Mutating a nanobody against a Myxococcota response regulator

A methionine on a helix of the target, a response regulator from Myxococcota, offered a flexible, oily side chain for a nanobody (VHH) to settle against. The structures and outcomes described here were all computed, and none was measured.

Target sequence: MRILVVEDQDSIRKMIEALVQARGYSVTAVANGAKAIDVATTDPPKLVLLDLMLPGQYDGFEVCRRLRADPTTRSIPVIIISALDDPDSRAKATDAGANAYYTKPFSPIALLKEIERQVGAG

Starting nanobody: QVQLVESGGGLVQSGDSLRLSCTASGRISRIKIMGWYRQAPGKRRELVADIINEDMTMYADSVKGRFTISRDNTKDTVYLQMNSLKPEDTAVYYCNAINIGLLEEYWGKGTQVTVSS

Predicted complex (target, then binder):
């Protein structure tokens, strides 16, 4: 099973990769939204871990909206991991189609349990 | 069957340093993640820092540059070096360990850190 990690900060990206790989998942990690959309449509992952604050043309909200708009990626679970913790950001993420939202710094075990739940659900 | 024992807490003045330690015992061979959480009165328990293996670390923004987490796997011990302490760092600090294979976590009883102005 392959998980797509979208995170521009190197240290956080490497941490998430290590957590996910330790559970036996394959990982593709990208640092921007345009690359995230390209990878997701070319080789659909089982799940996406998505930062909202991304450099370049597409922030995480737009990435999530575009994944939901495309039939090949529409059903892929999206878990948000973000420094933004205000209610408006959470509401925007839900409206964009995100399945769950975790604030940085995140609990490693809580994140791993959510990944397992989303992958198991289907 | 995994026990975590914290030490090193205490009362200090603003600007001082403290070093917390946490030693794991029991069935510890599969513990890949250790870390520190804190809980101030009236607040939720929050992640302060964690470490995967010996070198991949994550910190709360409020402690970056002041706190350093490190781990000595030969002693099954994790440390938190806390420099430039502030009154807002006052909390009970809890050691945490995670068995990734079983998706189980373990907690210490906590150690009080109090920083007076």

With each chain numbered sequentially, not by an antibody scheme, that methionine was M15. It shared a helix with target residues A18, L19, A22 and R23, while a loop (P105, F106) and another helix (P108, I109, L112, K113) formed the other side of the site. The binder's CDR2 gathered around M15, and its CDR3 spanned both helices. Each step added mutations to the template, meaning the best design so far.

Step 1. The binder was mutated from T to S at position 57 and I to F at position 100. T57 had grazed target M15, while I100 had rested against target A22 and R23, its backbone hydrogen-bonded to R23. With these mutations, the binder was expected to bind far less tightly. F100 kept that bond but traded its packing with R23 for target L112, and binder G101 lost its own bond to R23. The ring may have displaced the CDR3 loop.

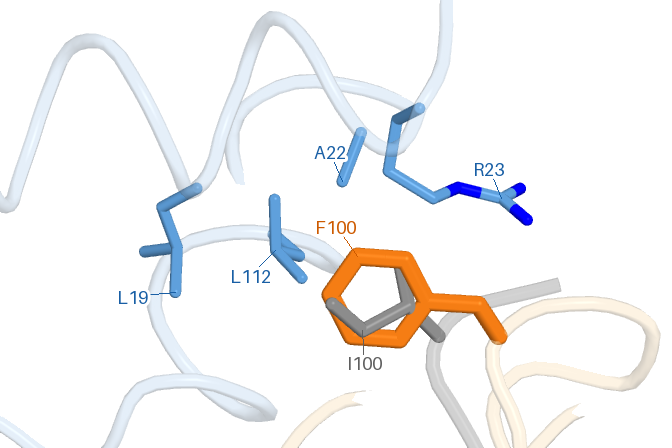
I to F at position 100, with the old side chain gray, the new one orange, and target L19, A22, R23 and L112 blue. Here and below, any dashes link polar atoms that lie close in one sampled model; a bond that most other predictions lack is treated as absent in the text.

Step 2. In CDR2, I went to L at position 52 and M to R at position 58. I52 had touched target M15 and L19, and M58 had touched target M15, P105 and F106. The call for this pair was that predicted binding went up, and it became the template. L52 made only light contact, but R58 lay against M15 and hydrogen-bonded to the F106 backbone. Arginine plausibly suited this spot by combining a greasy stem with a tip that donates hydrogen bonds.

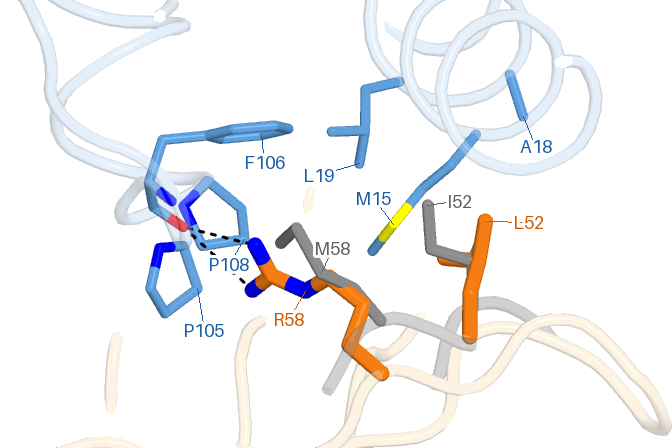
M to R at position 58 and I to L at position 52, beside target M15, L19 and F106.

Step 3. Next came R to N at position 58 and I to P at position 98. R58 had bridged target M15 and F106, and I98, in CDR3, had sat against target P108 and I109. The pair was evaluated for its effect on binding, and the prediction was strongly unfavorable. P98 kept both neighbors, but N58 only brushed target I12, probably being too short to reach F106.

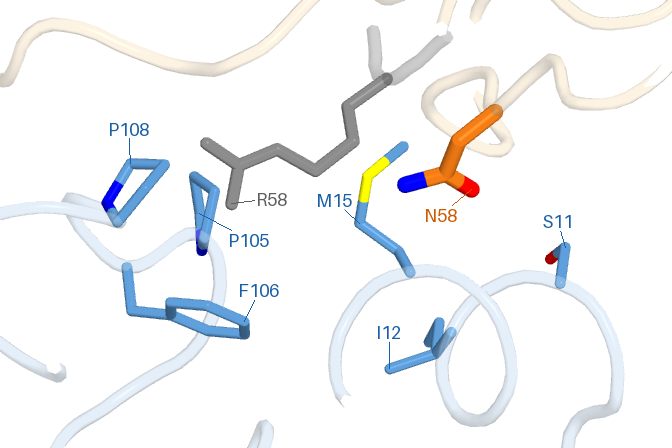
R to N at position 58, with target I12, M15 and F106.

Step 4. The mutations were R to V at position 58, the contact with target M15 and F106, and L to Y at position 102, a CDR3 residue that had skimmed target R23. With both, the binder was expected to bind much less tightly. Y102 remained peripheral, and V58 touched M15 without bonding to F106. Hydrophobic contact alone apparently could not replace what arginine supplied.

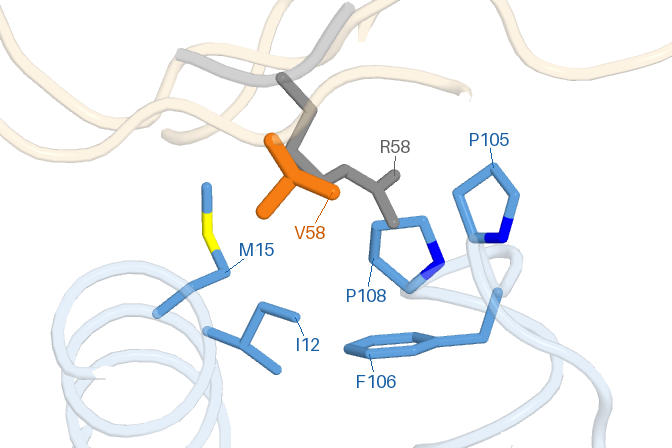
R to V at position 58, near target M15, P105 and F106.

Step 5. R to L at position 58 was combined with I to F at position 100. R58 had engaged target M15 and F106, and I100 had lain against target L19, A22 and R23. Here the computed call was that binding fell sharply. The nanobody could not be placed reliably on the target, leaving no contacts to explain the result.

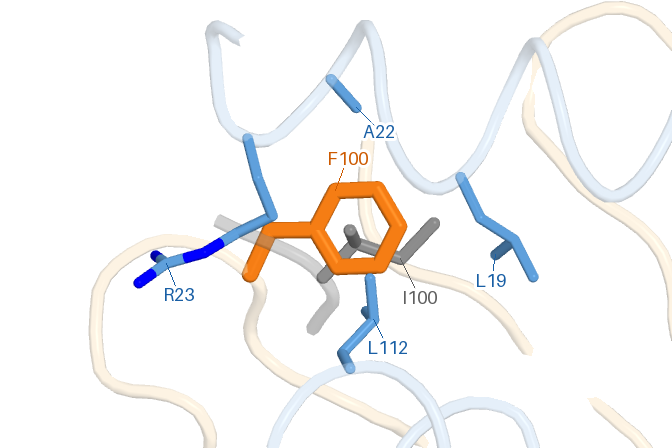
I to F at position 100, with target L19, A22, R23 and L112.

Step 6. M went to V at position 56 in CDR2, and G to L at position 101 in CDR3. M56 had touched target A18, and the G101 backbone had bonded to target R23. On evaluation, the predicted effect was favorable, and both mutations entered the template. V56 settled against target K14 and M15, while L101 kept the backbone bond. A compact valine may have fitted the helix better, or replacing glycine may have steadied CDR3.

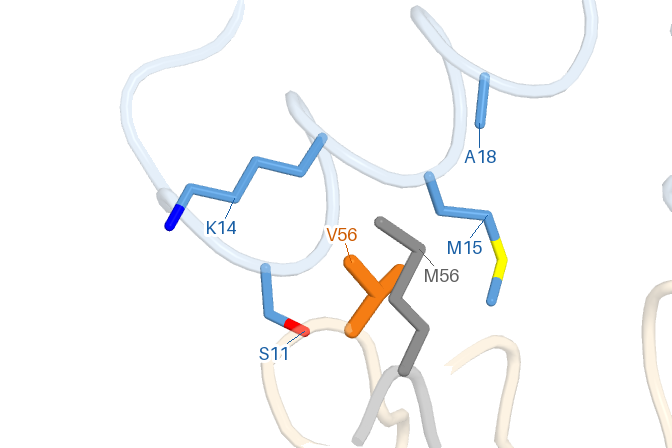
M to V at position 56, beside target K14, M15 and A18.

Step 7. R to L at position 58 was paired with L to M at position 103. R58 had linked target M15 and F106, and L103, in CDR3, had nestled among target R23, I109 and L112. With this pair, the binder was expected to bind less tightly. L58 touched target I12, M15 and F106, and M103 added target K113. The hydrogen bond to F106 was gone, however, which may have outweighed the added packing.

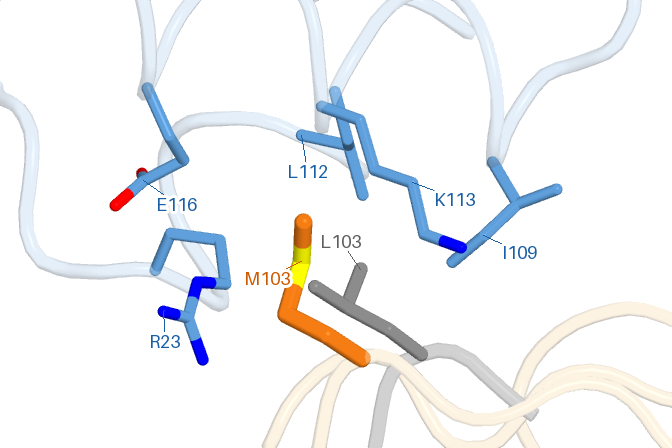
L to M at position 103, among target R23, I109, L112 and K113.

Step 8. CDR1 received R to S at position 30, I to N at position 31 and I to L at position 33, and CDR2 received N to S at position 53. Of the old residues, only I33 had a steady target contact, with P108. The call for this set was that predicted binding rose, and it became the template. N31 reached target A22, and L33 touched target M15 as well as P108. Broader CDR1 contact was a likely reason, though no mutation was tested alone.

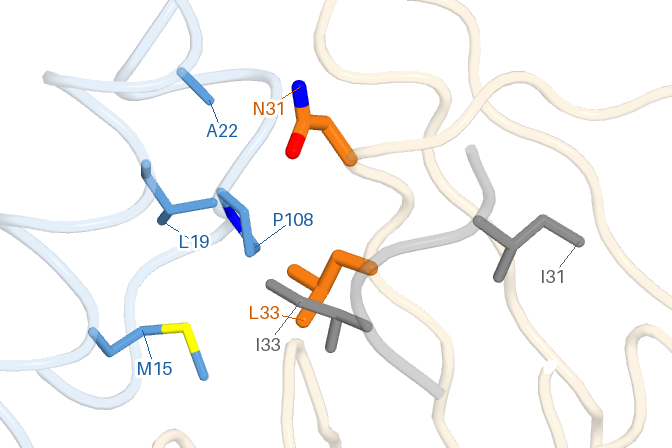
I to L at position 33 and I to N at position 31, with target M15, A22 and P108.

Step 9. The mutations were D to P at position 50, R to S at position 58, I to F at position 98 and L to H at position 103. On the target, D50 had grazed M15 and P108, R58 had held M15 and F106, I98 had met P108, and L103 had met R23, L112 and K113. The set was evaluated, and its predicted effect was very unfavorable. No trustworthy arrangement of the complex emerged, perhaps because several contact points changed at once.

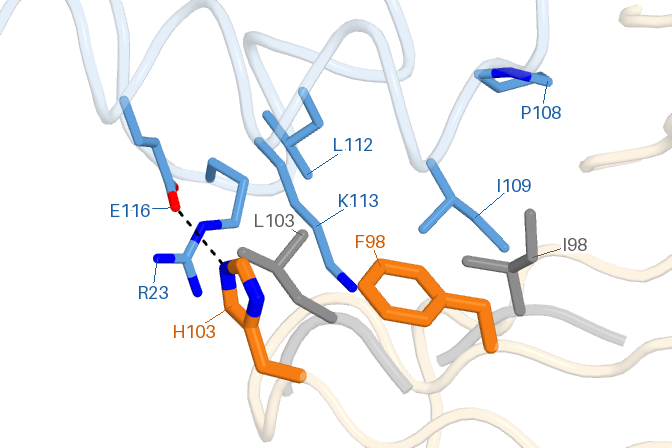
L to H at position 103 and I to F at position 98, near target R23, P108 and L112.

Step 10. N went to S at position 31, L to Y at position 33, L to G at position 103 and E to D at position 105. Their target partners had been A22 for N31, M15 and P108 for L33, R23, L112 and K113 for L103, and I109 for E105. So mutated, the binder was expected to bind far more weakly. D105 kept I109, but Y33 lost M15, and S31 and G103 made only faint contacts. Removing the leucine side chain at 103 probably left a gap between the helices.

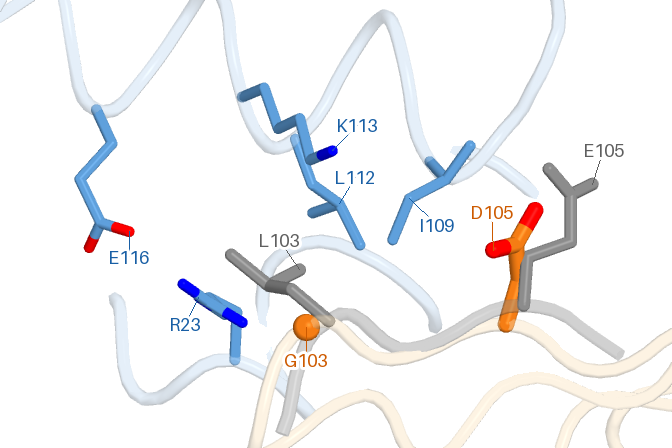
L to G at position 103 and E to D at position 105, with target R23, I109, L112 and K113.

Step 11. D to Y at position 50 came with I to W at position 98. D50 had lightly touched target M15 and P108, and I98 had leaned on P108. The computed call for the pair was that binding dropped steeply. Y50 pressed against M15 and P108, and W98 moved to target I109, while binder L33 and R58 both lost their packing with M15. The large rings seemed to crowd out existing contacts.

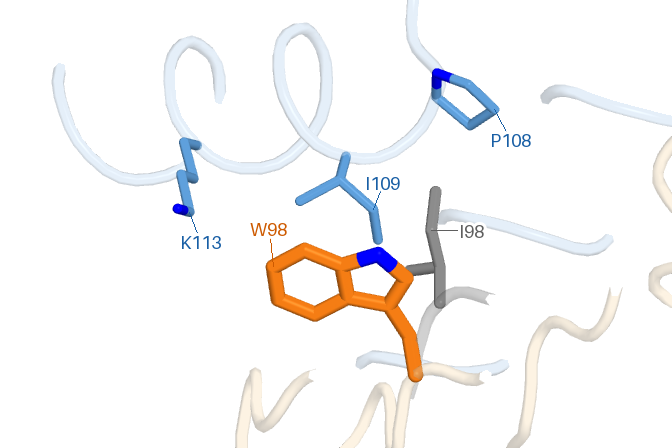
I to W at position 98, beside target P108, I109 and K113.

Step 12. N went to G at position 31 and V to E at position 56, replacing residues that had touched target A22 and M15, respectively. These mutations were assessed, and the prediction was unfavorable. G31 had no lasting contact, while E56 lay against target K14 and M15. Any attraction between glutamate and lysine was apparently too little to offset losing A22 or placing a charge beside methionine.

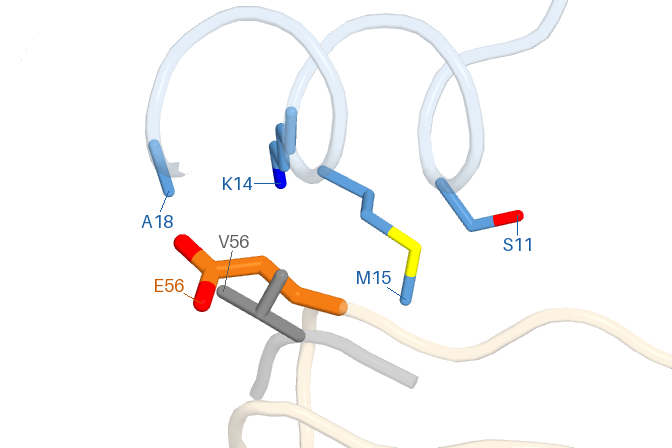
V to E at position 56, near target K14, M15 and A18.

Step 13. The mutations were L to F at position 33 and L to M at position 103. L33 had touched target M15 and P108, and L103 had touched target R23, L112 and K113. With them, the binder was expected to bind much less tightly. Both positions kept their partners, and F33 even added target L19, so the contacts did not explain the loss.

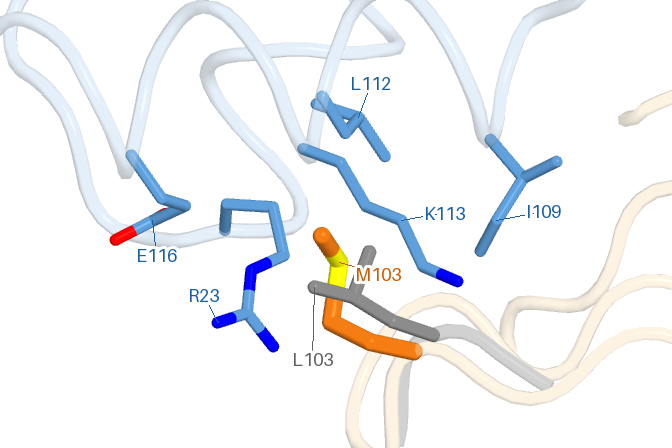
L to M at position 103, with target R23, L112 and K113.

Step 14. R to K at position 58 accompanied I to T at position 100. R58 had spanned target M15 and F106, and I100 had covered target L19, A22 and R23. The call here was that predicted binding went far down. K58 only skimmed its partners and made no hydrogen bond, while T100 kept its backbone bond to R23 but packed against target L112 instead. Positive charge alone seemed insufficient at 58, and threonine may have been too small and polar for 100.

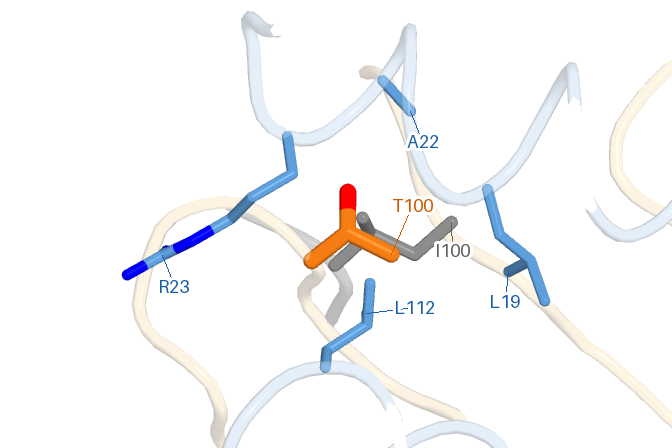
I to T at position 100, among target L19, A22, R23 and L112.

Step 15. D went to N at position 50, L to V at position 52, T to A at position 57 and L to E at position 102. L52 had rested on target A18, while the others had only brushed the target, D50 at M15 and P108, T57 at S11 and M15, and L102 at R23. On evaluation, the predicted effect was unfavorable. V52 touched M15 and A18 and the light contacts persisted, but binder R58 lost its bond to target F106. That indirect loss was a plausible cause.

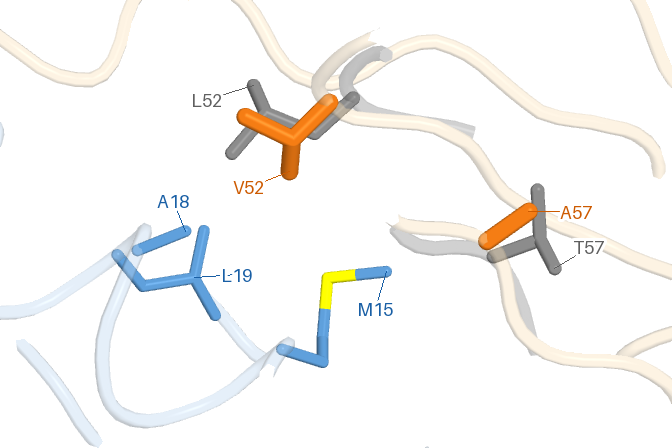
L to V at position 52 and T to A at position 57, with target M15, A18 and L19.

Step 16. M to L at position 34 was joined by V to I at position 56. M34, in CDR1, had no steady target partner, and V56 had touched target M15. With this pair, the binder was expected to bind about as tightly, and the template stayed unchanged. L34 likewise had no steady partner and I56 kept M15, suggesting room for a slightly larger branched side chain.

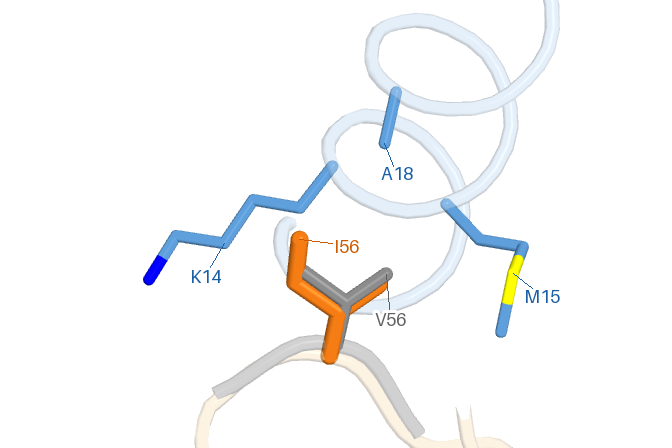
V to I at position 56, beside target K14, M15 and A18.

Step 17. The mutations were T to E at position 57, R to H at position 58, L to P at position 101 and L to F at position 102. T57 had grazed target S11 and M15, R58 had held target M15 and F106, L101 had bonded to target R23, and L102 had skimmed it. The computed call was that binding fell sharply. The complex was too uncertain for contacts to be read, though histidine's shorter reach and proline's constrained backbone could each have disturbed a hydrogen bond.

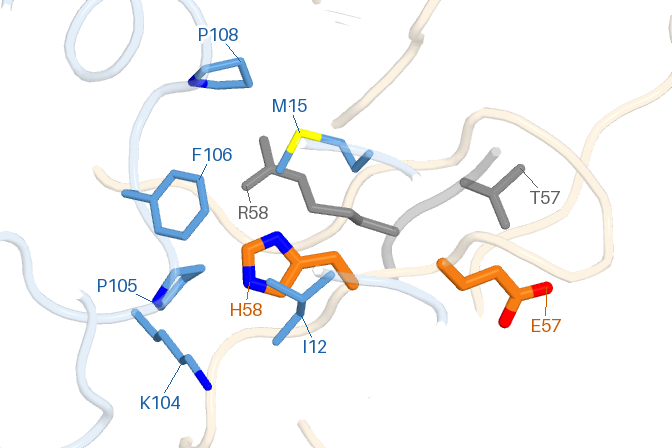
R to H at position 58 and T to E at position 57, near target M15, P105 and F106.

Step 18. V to I at position 56 was tried with L to A at position 102. V56 had sat against target M15, and L102 had made glancing contact with target R23. The pair was evaluated, and the prediction was neutral, so the template was kept. Both contacts were unchanged, implying that the leucine side chain at 102 contributed little.

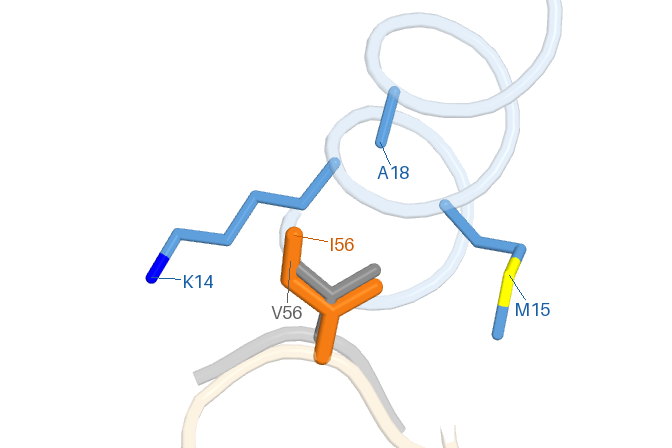
V to I at position 56, with target K14, M15 and A18.

Step 19. I went to H at position 98 and I to V at position 100. I98 had touched target P108, and I100 had touched target L19, A22 and R23. With these mutations, the binder was expected to bind far less tightly. H98 met target P108 and I109, binder E105 lost I109, and V100 retained only R23. The shorter valine probably left hydrophobic surface uncovered, and polar histidine may have suited its oily neighbors poorly.

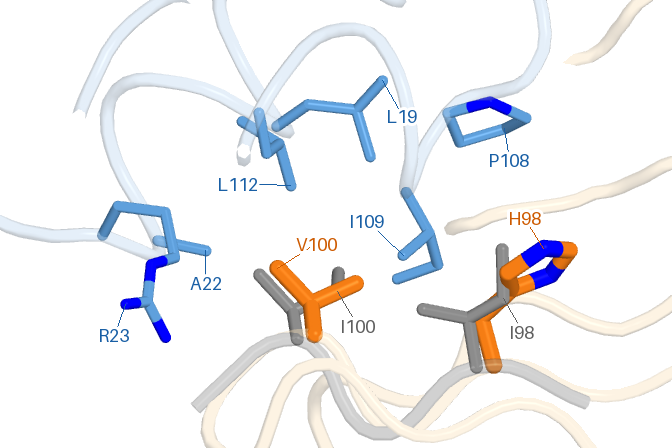
I to V at position 100 and I to H at position 98, with target L19, A22, R23, P108 and I109.

The best design overall was the template from step 8, which also carried the mutations of steps 2 and 6. It differed from the start by S30, N31, L33, L52, S53, V56, R58 and L101, and was predicted to bind far better, with a confidently modelled interface.

Final nanobody: QVQLVESGGGLVQSGDSLRLSCTASGRISSNKLMGWYRQAPGKRRELVADILSEDVTRYADSVKGRFTISRDNTKDTVYLQMNSLKPEDTAVYYCNAINILLLEEYWGKGTQVTVSS

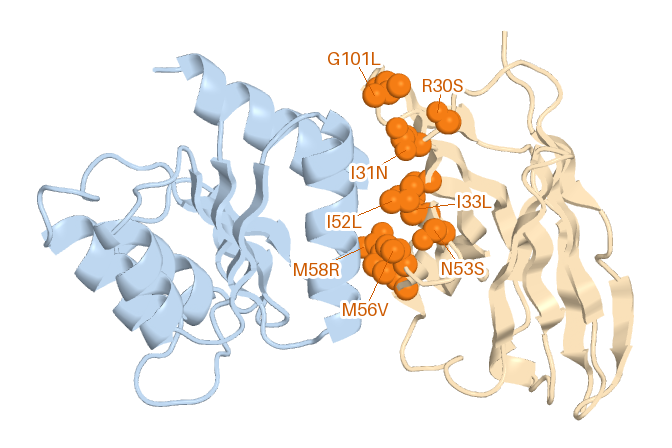
The whole final complex, with the target pale blue, the binder pale orange and the side chains that differ from the start as orange spheres.

The predictions favored a binder with medium-sized aliphatic side chains against the two helices and hydrogen bonds to target F106 and R23. Because mutations always came in groups, the preferences at single positions remained inferences. The most often tested was arginine at binder position 58, lying along target M15 and bonding to the F106 backbone: every design that replaced it fared worse. In CDR3, the favored residues were I98 on target P108, I100 across target L19, A22 and R23, and L103 against target R23, L112 and K113, with the backbone at 100 and 101 bonded to R23.

Around that core, the favored binder placed L33 and either valine or isoleucine at 56 against target M15. Binder N31, L47, L52 and E105 met target A22, P105, A18 and I109, respectively, while position 102 tolerated alanine. The predictions disfavored designs with aromatic rings at binder positions 33, 98 or 100, smaller or polar residues at 100 or 103, methionine at 103, or nearby mutations that cost R58 its hydrogen bond.